# Nanobody mutations at a helical surface of a bacterial NADAR protein

The nanobody covers a mostly helical surface of a bacterial NADAR family protein. Exposed leucine, isoleucine and valine side chains form a hydrophobic patch there, bordered by charged residues and a neighboring loop. All structures and effects on binding described here come from computation, and none has been measured.

Target sequence: MQEVYYFQAQKFVGTPHADQIRQVKTPKDAARMGRERSRPLRPDWEQVKDDIMRKAVLRKFETHADIREELLSTGDELIVENAPGDYYWGCGADGSGKNMLGQILVEVREIVRLSNQQ

Starting nanobody sequence: QVQLVESGGGLVQAGGSLRLSCTASGYTSGITVLAWYRQAPGKERELVAAISRGGLAYYADSVKGRFTISRDNTKNTVSLQMDSLKPEDTAVYYCNAQVFLRREGLRLAFWGQGTQVTVSS

A model of the two together, with the target as the first chain:
């Protein structure tokens, strides 16, 4: 929930639109506002978006024990984000997408494995 | 096999800073996470900070805002910048590497020898 607000607001950091995204009532509304193309993205978005996603995903799994245990239950398997319309974060319709979210989930799984062993 | 060599420990007054460094050698392509642990006398070894190959960092609550972990994948080094040091940070600090051998399906961990950090009041 809070992770979606964080990710979408980071696209517009330093502008009133970022503040508005943080204040809407639902994550769905935050995502809609984050896709709004009439507002310019932060100039470094393409350089930082993966790192911002890494931080958002880690925060989500640090916060919610049930999904953390589900992530750990995947063991050492590759993780695929099955998003047919998304060729960057997901695998795309034909499996040729970059699956960056799946790769980030594997990174997060490895960090959570260590922190959870405490 | 992965070998880890720490450096940078020492004695410092409370409020001071130290920078620990650890260099990995051997089979470094399989390292997925580099981490710093610490162990004070009479206490269990605890995770202090960890960093993924992609730069995702985790910090124990006791060190957040004071310690910074970083890694250089070309030099196979991990560093821990420790600022605003407190007497309770006194411990032996250990470098740790997590390795996944995909062909073997095997997860391994390697440890350095440790470096002493002593923070005087």

Numbering runs sequentially along each chain, with no antibody scheme applied. In the starting model, binder Val33, Leu47, Leu56 and Tyr58 cover the patch around target Ile111 and Leu114. CDR2 hydrogen-bonds to target Glu107, while CDR3 reaches the loop carrying target Asp76 and Leu78. Each mutant is made from the running best, initially this design, and compared with it.

## G30S and F100Y

Predicted affinity is essentially unchanged by G30S with F100Y, so neither is kept. Binder position 30 in CDR1 makes no steady contact as glycine or serine. In CDR3, Tyr100 packs against target Asp76 just as Phe100 does, which suggests that the added hydroxyl is tolerated but contributes little.

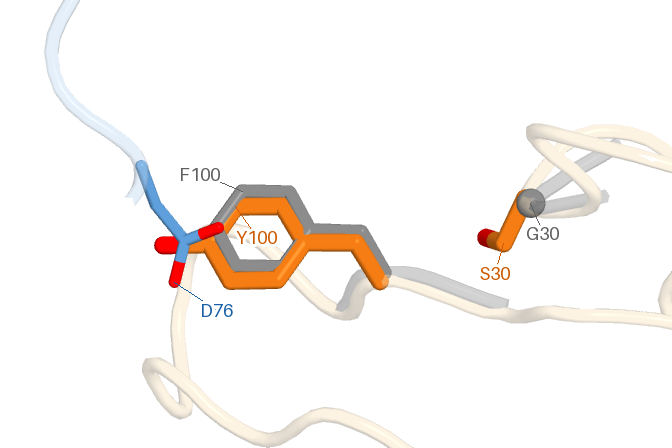
F100Y and G30S with target Asp76, showing old side chains in gray, new ones in orange and target residues in blue. Here and below, any dashes link polar atoms that lie close in one sampled model; the description keeps to bonds found in a majority of the models.

## R102I and R107L

With R102I and R107L in CDR3, predicted affinity decreases sharply. In the running best, binder Arg102 packs against target Leu78, and binder Arg107 forms a salt bridge with target Asp76 despite lying against the like-charged target Arg113. The mutant has no reliable docked structure. Losing the salt bridge may outweigh any relief from repulsion, though either mutation could be responsible.

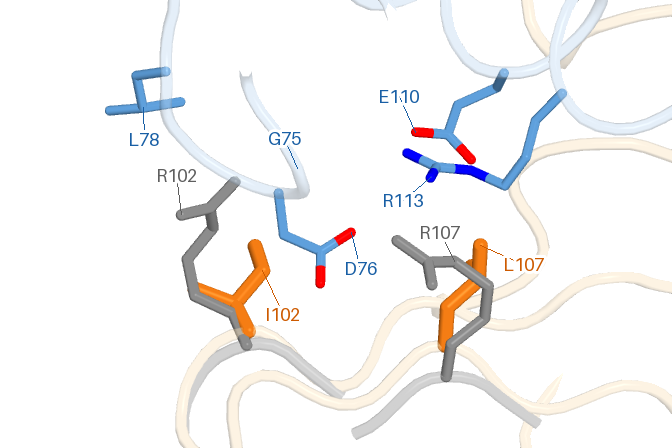
R107L and R102I, overlaid on the earlier pose, near target Asp76, Leu78 and Arg113.

## T32I and L56Y

T32I and L56Y bring a large decrease in predicted affinity. Binder Thr32 in CDR1 only grazes target Glu110, whereas binder Leu56 in CDR2 nestles among target Arg54, Leu58, Val108 and Ile111. A long, polar-tipped tyrosine may suit that largely hydrophobic site poorly, but the mutant's placement is too uncertain to show this.

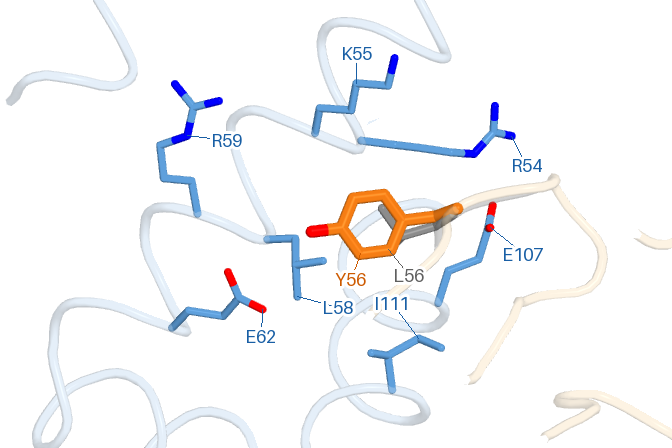
L56Y, overlaid on the earlier pose, among target Arg54, Leu58, Glu107 and Ile111.

## T32P and Y58F

Predicted affinity decreases for T32P with Y58F, and the model cannot place this mutant with confidence. Proline constrains the CDR1 backbone where binder Thr32 brushes target Glu110. Phenylalanine removes the hydroxyl from binder Tyr58, a CDR2 residue resting on target Ile111 and Ser115. An altered loop shape or the lost polar group could each explain the result.

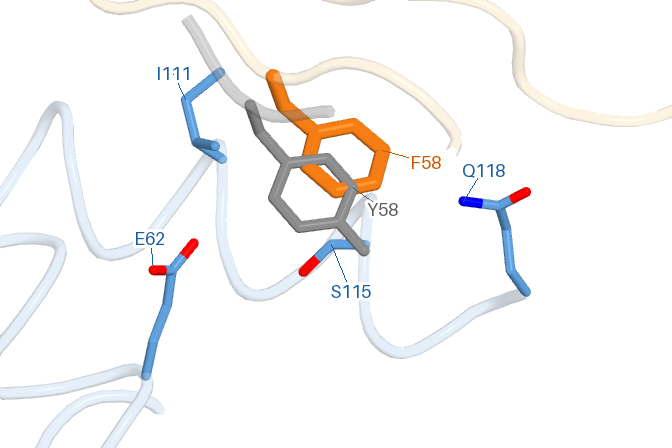
Y58F beside target Ile111, Ser115 and Gln118.

## S52W and A57V

The CDR2 pair S52W and A57V makes predicted affinity decrease steeply. Binder Ser52 hydrogen-bonds to target Glu107 and fits against target Ile111, while binder Ala57 hardly reaches target Leu58. No dependable binding geometry emerges for the mutant. Tryptophan plausibly crowds the serine's space and disrupts its hydrogen bond, although the valine may also contribute.

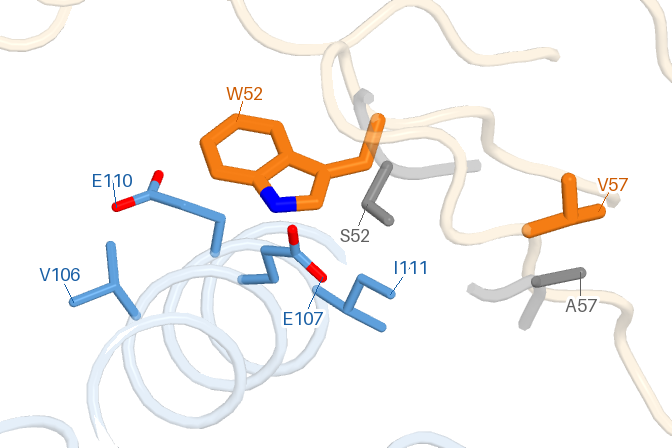
S52W and A57V with target Glu107, Glu110 and Ile111.

## A35I and L56Y

Combining A35I with L56Y decreases predicted affinity. Binder Ala35, at the end of CDR1, has only a glancing contact with target Leu114, and the mutant docks too uncertainly to tell whether isoleucine extends it. Both mutants carrying Tyr56 fall behind, which points toward leucine as the better match for the site beside target Leu58 and Val108, without isolating its effect.

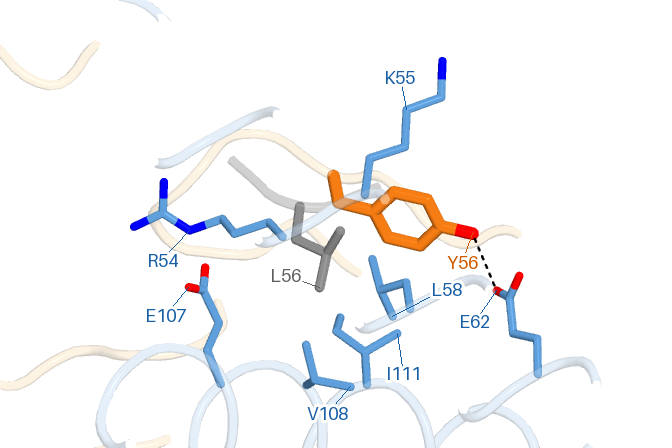
L56Y among target Arg54, Leu58, Val108 and Ile111.

## F100V and R107I

A large decrease in predicted affinity follows F100V and R107I. Both CDR3 positions normally meet target Asp76, binder Phe100 by packing and binder Arg107 through a salt bridge. Shorter, branched hydrocarbons offer neither the ring's reach nor a positive charge, which may be why the mutant has no well-defined position on the target.

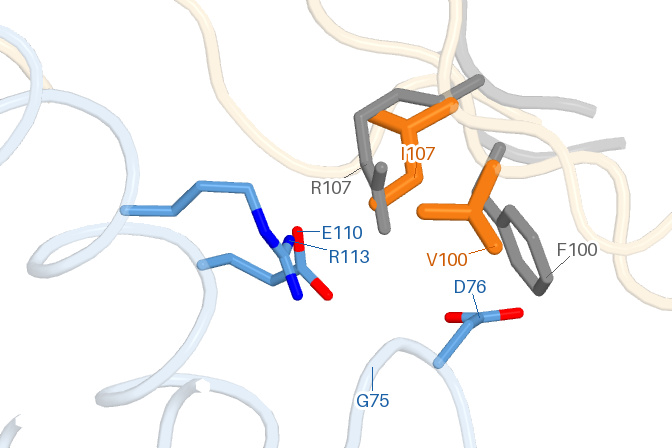
R107I and F100V near target Asp76, Glu110 and Arg113.

## T32V and G105R

Predicted affinity increases with T32V and G105R, and this mutant becomes the running best. Binder Val32, with a methyl in place of threonine's hydroxyl, turns a marginal contact with target Glu110 into steady packing. In CDR3, binder Arg105 forms a salt bridge with target Glu77, where glycine had no lasting contact. Either may help, and a positive charge makes chemical sense beside this acidic loop.

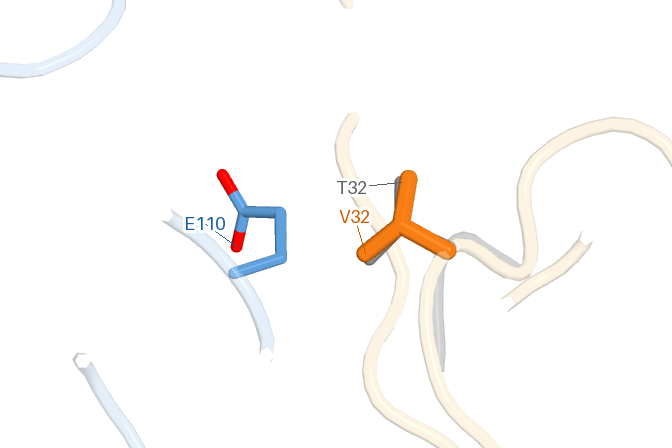
T32V beside target Glu110.

## I51V and F100W

For I51V with F100W, predicted affinity decreases. Binder position 51 in CDR2 stays on the fringe of target Ile111, and binder Trp100 still packs against target Asp76. Elsewhere, binder Val32 loses its packing on target Glu110. The larger ring might nudge CDR1 aside, but the contacts at the mutated sites do not explain the outcome.

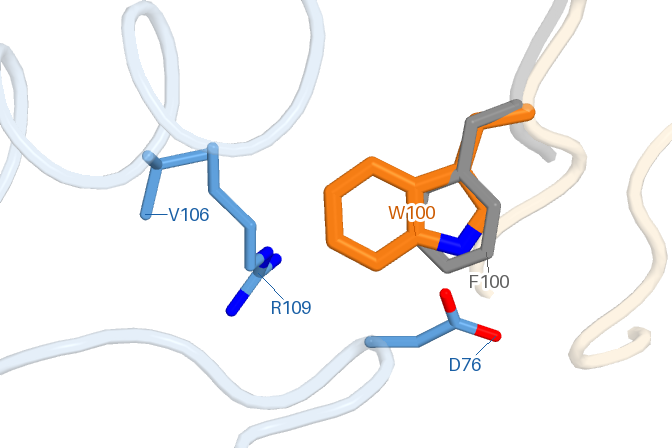
F100W near target Asp76, Val106 and Arg109.

## S52G and R107I

S52G with R107I decreases predicted affinity substantially and leaves the binding mode unresolved. Glycine removes the binder hydroxyl that bonds to target Glu107. Isoleucine replaces binder Arg107, which in the running best forms salt bridges with both target Asp76 and Glu110. The mutant thus lacks partners for three acidic side chains, a likely source of the loss.

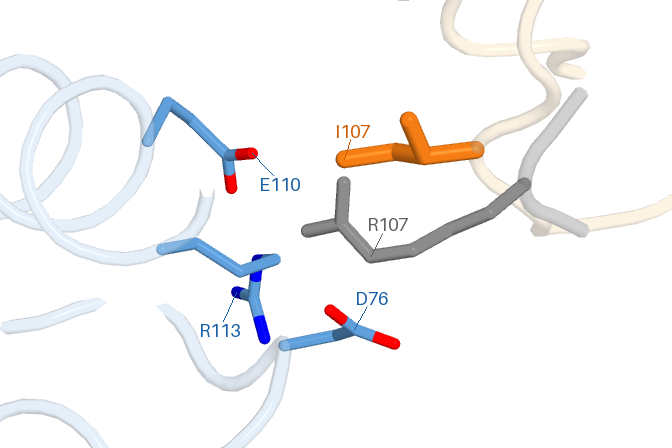
R107I, overlaid on the earlier pose, near target Asp76, Glu110 and Arg113.

## G54P and G55V

Predicted affinity decreases greatly with G54P and G55V in the CDR2 turn. The backbone of binder Gly54 hydrogen-bonds to target Glu107, which binder Gly55 only skims. Proline has no amide hydrogen to donate, and valine disfavors many turn conformations open to glycine. A distorted loop is a reasonable guess, though the mutant yields no trustworthy complex to inspect.

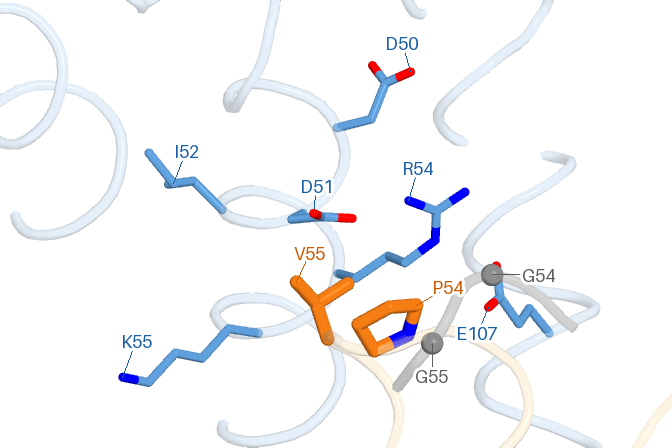
G55V and G54P, overlaid on the earlier pose, near target Asp51, Arg54 and Glu107.

## F100L and R102K

The conservative CDR3 mutations F100L and R102K decrease predicted affinity. Binder Leu100 and Lys102 keep the packing on target Asp76 and Leu78, respectively, and binder Arg107 adds packing on Asp76. Farther away, binder Leu47 in the framework loses its backbone hydrogen bond to target Gln118, and binder Tyr58 slips off target Ile111. This suggests a small shift of the whole nanobody.

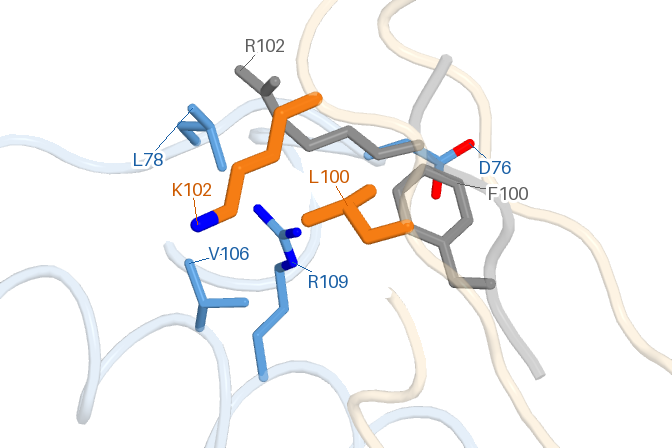
F100L and R102K with target Asp76, Leu78, Val106 and Arg109.

## Y58K and R107W

Y58K and R107W produce a major decrease in predicted affinity, with no convincing docking arrangement. Lysine puts a flexible, charged chain where binder Tyr58 covers target Ile111 and Ser115. Tryptophan cannot reproduce the salt bridges from binder Arg107 to target Asp76 and Glu110. Both look like chemical mismatches, and their effects cannot be separated.

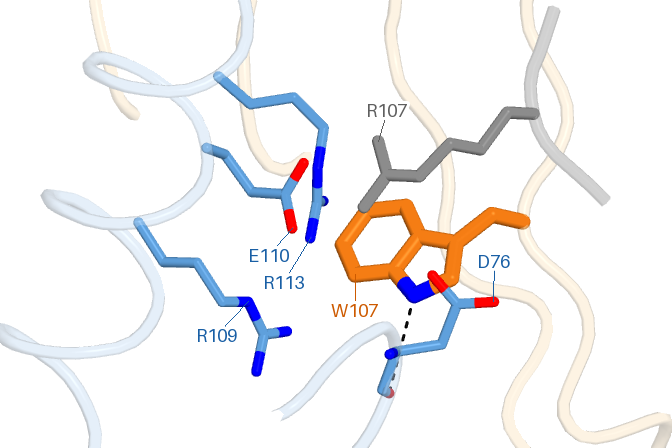
R107W among target Asp76, Arg109, Glu110 and Arg113.

## F100L and R105Y

When F100L is paired with R105Y, predicted affinity decreases sharply. Binder Tyr105 merely brushes target Asp76 and Glu77, and the salt bridge to Glu77 is gone. Binder Leu100 leaves Asp76 for faint contacts with target Val106, Arg109 and Glu110, while binder Tyr58 loses target Ile111. The earlier F100L mutant keeps Arg105 and loses less, hinting that this charge helps hold CDR3 in place.

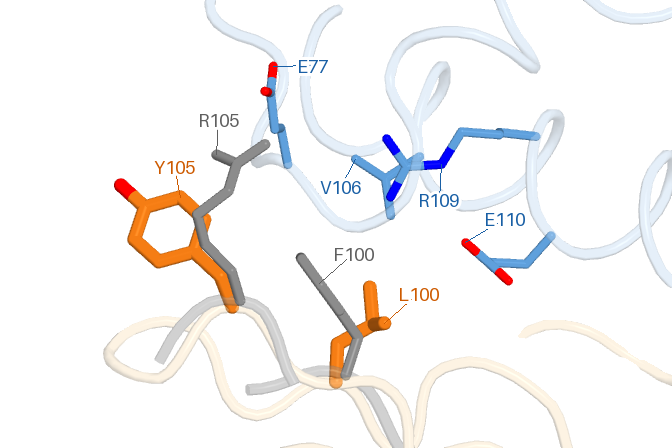
R105Y and F100L, with the previous binder overlaid on the new pose, near target Glu77, Val106, Arg109 and Glu110.

## V33I and G54H

With V33I and G54H, predicted affinity increases, and both enter the running best. Binder Ile33 in CDR1 packs against the same target residues as valine: Glu110, Ile111 and Leu114. Binder His54 keeps the backbone hydrogen bond to target Glu107 and adds packing and hydrogen bonds with both Glu107 and target Arg54. Binder Leu56 also gains contact with target Lys55.

Histidine can both donate and accept hydrogen bonds, which suits a site between an acid and a base. It makes the more visible change, but Ile33 may share the credit.

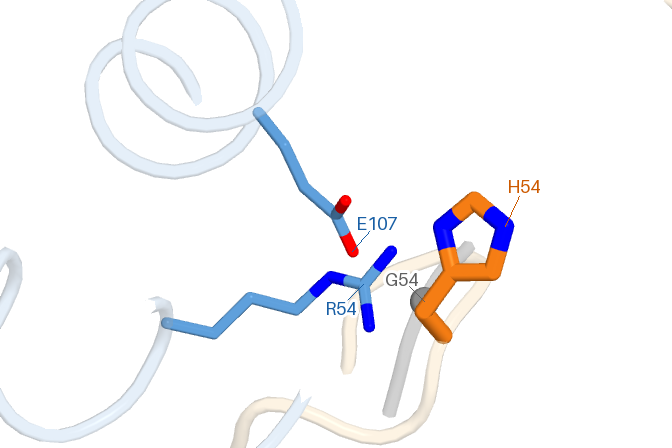
G54H with target Arg54 and Glu107.

## H54E and R102H

Predicted affinity decreases after H54E and R102H. Binder Glu54 still packs against target Arg54 and Glu107, but loses the hydrogen bonds and brings a negative charge close to Glu107. Binder Arg102 hydrogen-bonds to the backbone of target Asp76 and packs on target Leu78, whereas histidine holds no steady contact.

Binder Val32 and Ser52 also lose packing. New contacts from binder Leu47, Leu56 and Tyr58, and removal of a positive charge near target Arg109, apparently do not compensate.

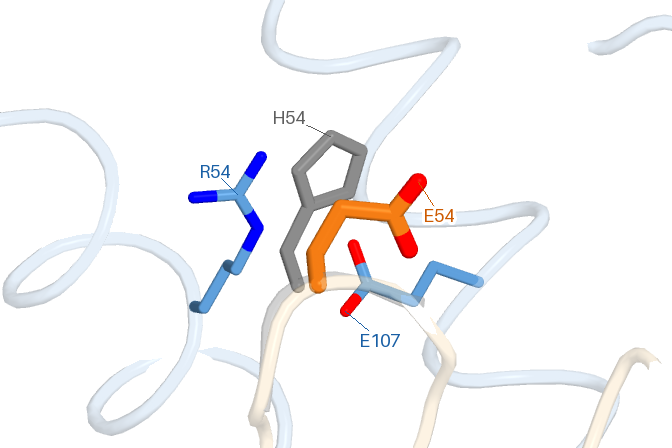
H54E with target Arg54 and Glu107.

## Q98E and A109P

The CDR3 mutations Q98E and A109P increase predicted affinity and are carried forward. Binder Glu98 gives up glutamine's packing on target Leu114, and binder position 109 has no steady contact before or after. Elsewhere, binder Leu56 gains packing on target Ile111 and binder Tyr58 on target Gln118, while binder Ile33 loses Ile111 and binder Leu47 loses its hydrogen bond to Gln118. These exchanges do not explain the gain. Proline may stiffen the loop, but that is conjecture.

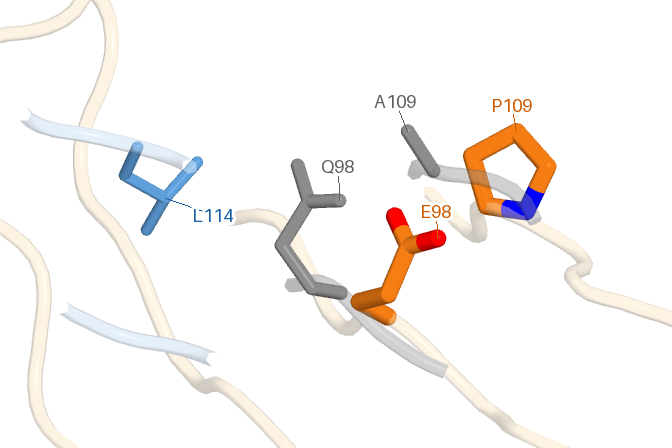
Q98E and A109P with target Leu114.

## S52M and F100I

S52M with F100I causes a large decrease in predicted affinity. Binder Met52 packs against target Glu107, Glu110 and Ile111 but lacks serine's hydrogen bond, and binder Ile100 leaves target Asp76 and scarcely reaches Glu110. Binder His54 loses its backbone bond to Glu107, and binder Val32 and Ile33 lose packing, although binder Tyr58 gains contacts. The extra hydrophobic contact seems a poor trade for the hydrogen bonds around Glu107.

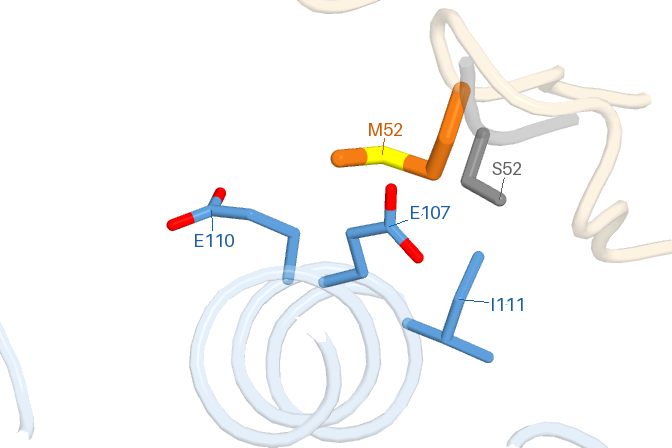
S52M beside target Glu107, Glu110 and Ile111.

## The resulting design

The best design overall carries T32V, V33I, G54H, Q98E, G105R and A109P. Its predicted affinity is far higher than that of the starting nanobody, and its modelled interface has moderate confidence.

Final nanobody sequence: QVQLVESGGGLVQAGGSLRLSCTASGYTSGIVILAWYRQAPGKERELVAAISRHGLAYYADSVKGRFTISRDNTKNTVSLQMDSLKPEDTAVYYCNAEVFLRRERLRLPFWGQGTQVTVSS

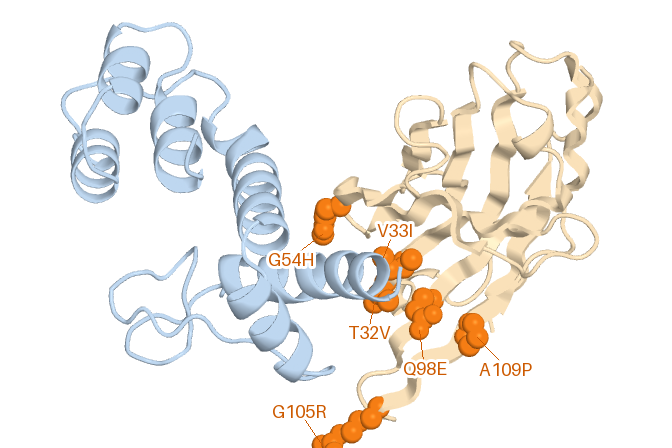
The whole final complex, with the target in pale blue, the binder in pale orange and side chains that differ from the start as orange spheres.

## What the predictions favor on this target

Every mutant carries two mutations, so preferences at single positions are inferences. Around target Glu107, the predictions favor hydrogen-bonding partners: a small serine at binder position 52 and a histidine at 54 that also engages target Arg54. The backbone of binder Arg53 adds another bond to Glu107 in the final model.

Along the helical patch, they favor binder Leu56 among target Leu58, Val108 and Ile111, with binder Val32 and Ile33 against target Glu110. Binder Ile33 and Leu47 cover target Leu114, and binder Tyr58 lies on target Ser115 and Gln118.

At the acidic loop, they favor phenylalanine or tyrosine at binder position 100 and arginines at 102 and 107. Binder Arg107 bridges target Asp76 and Glu110, and every mutant replacing it shows a large predicted loss. Binder Arg105 is also retained, although its salt bridge to target Glu77 is not among the final model's steady contacts.

The predictions argue against removing these CDR3 charges, replacing binder Ser52, or putting tyrosine at binder position 56, tryptophan or an aliphatic residue at 100, proline and valine in the CDR2 turn, or an acid beside target Glu107.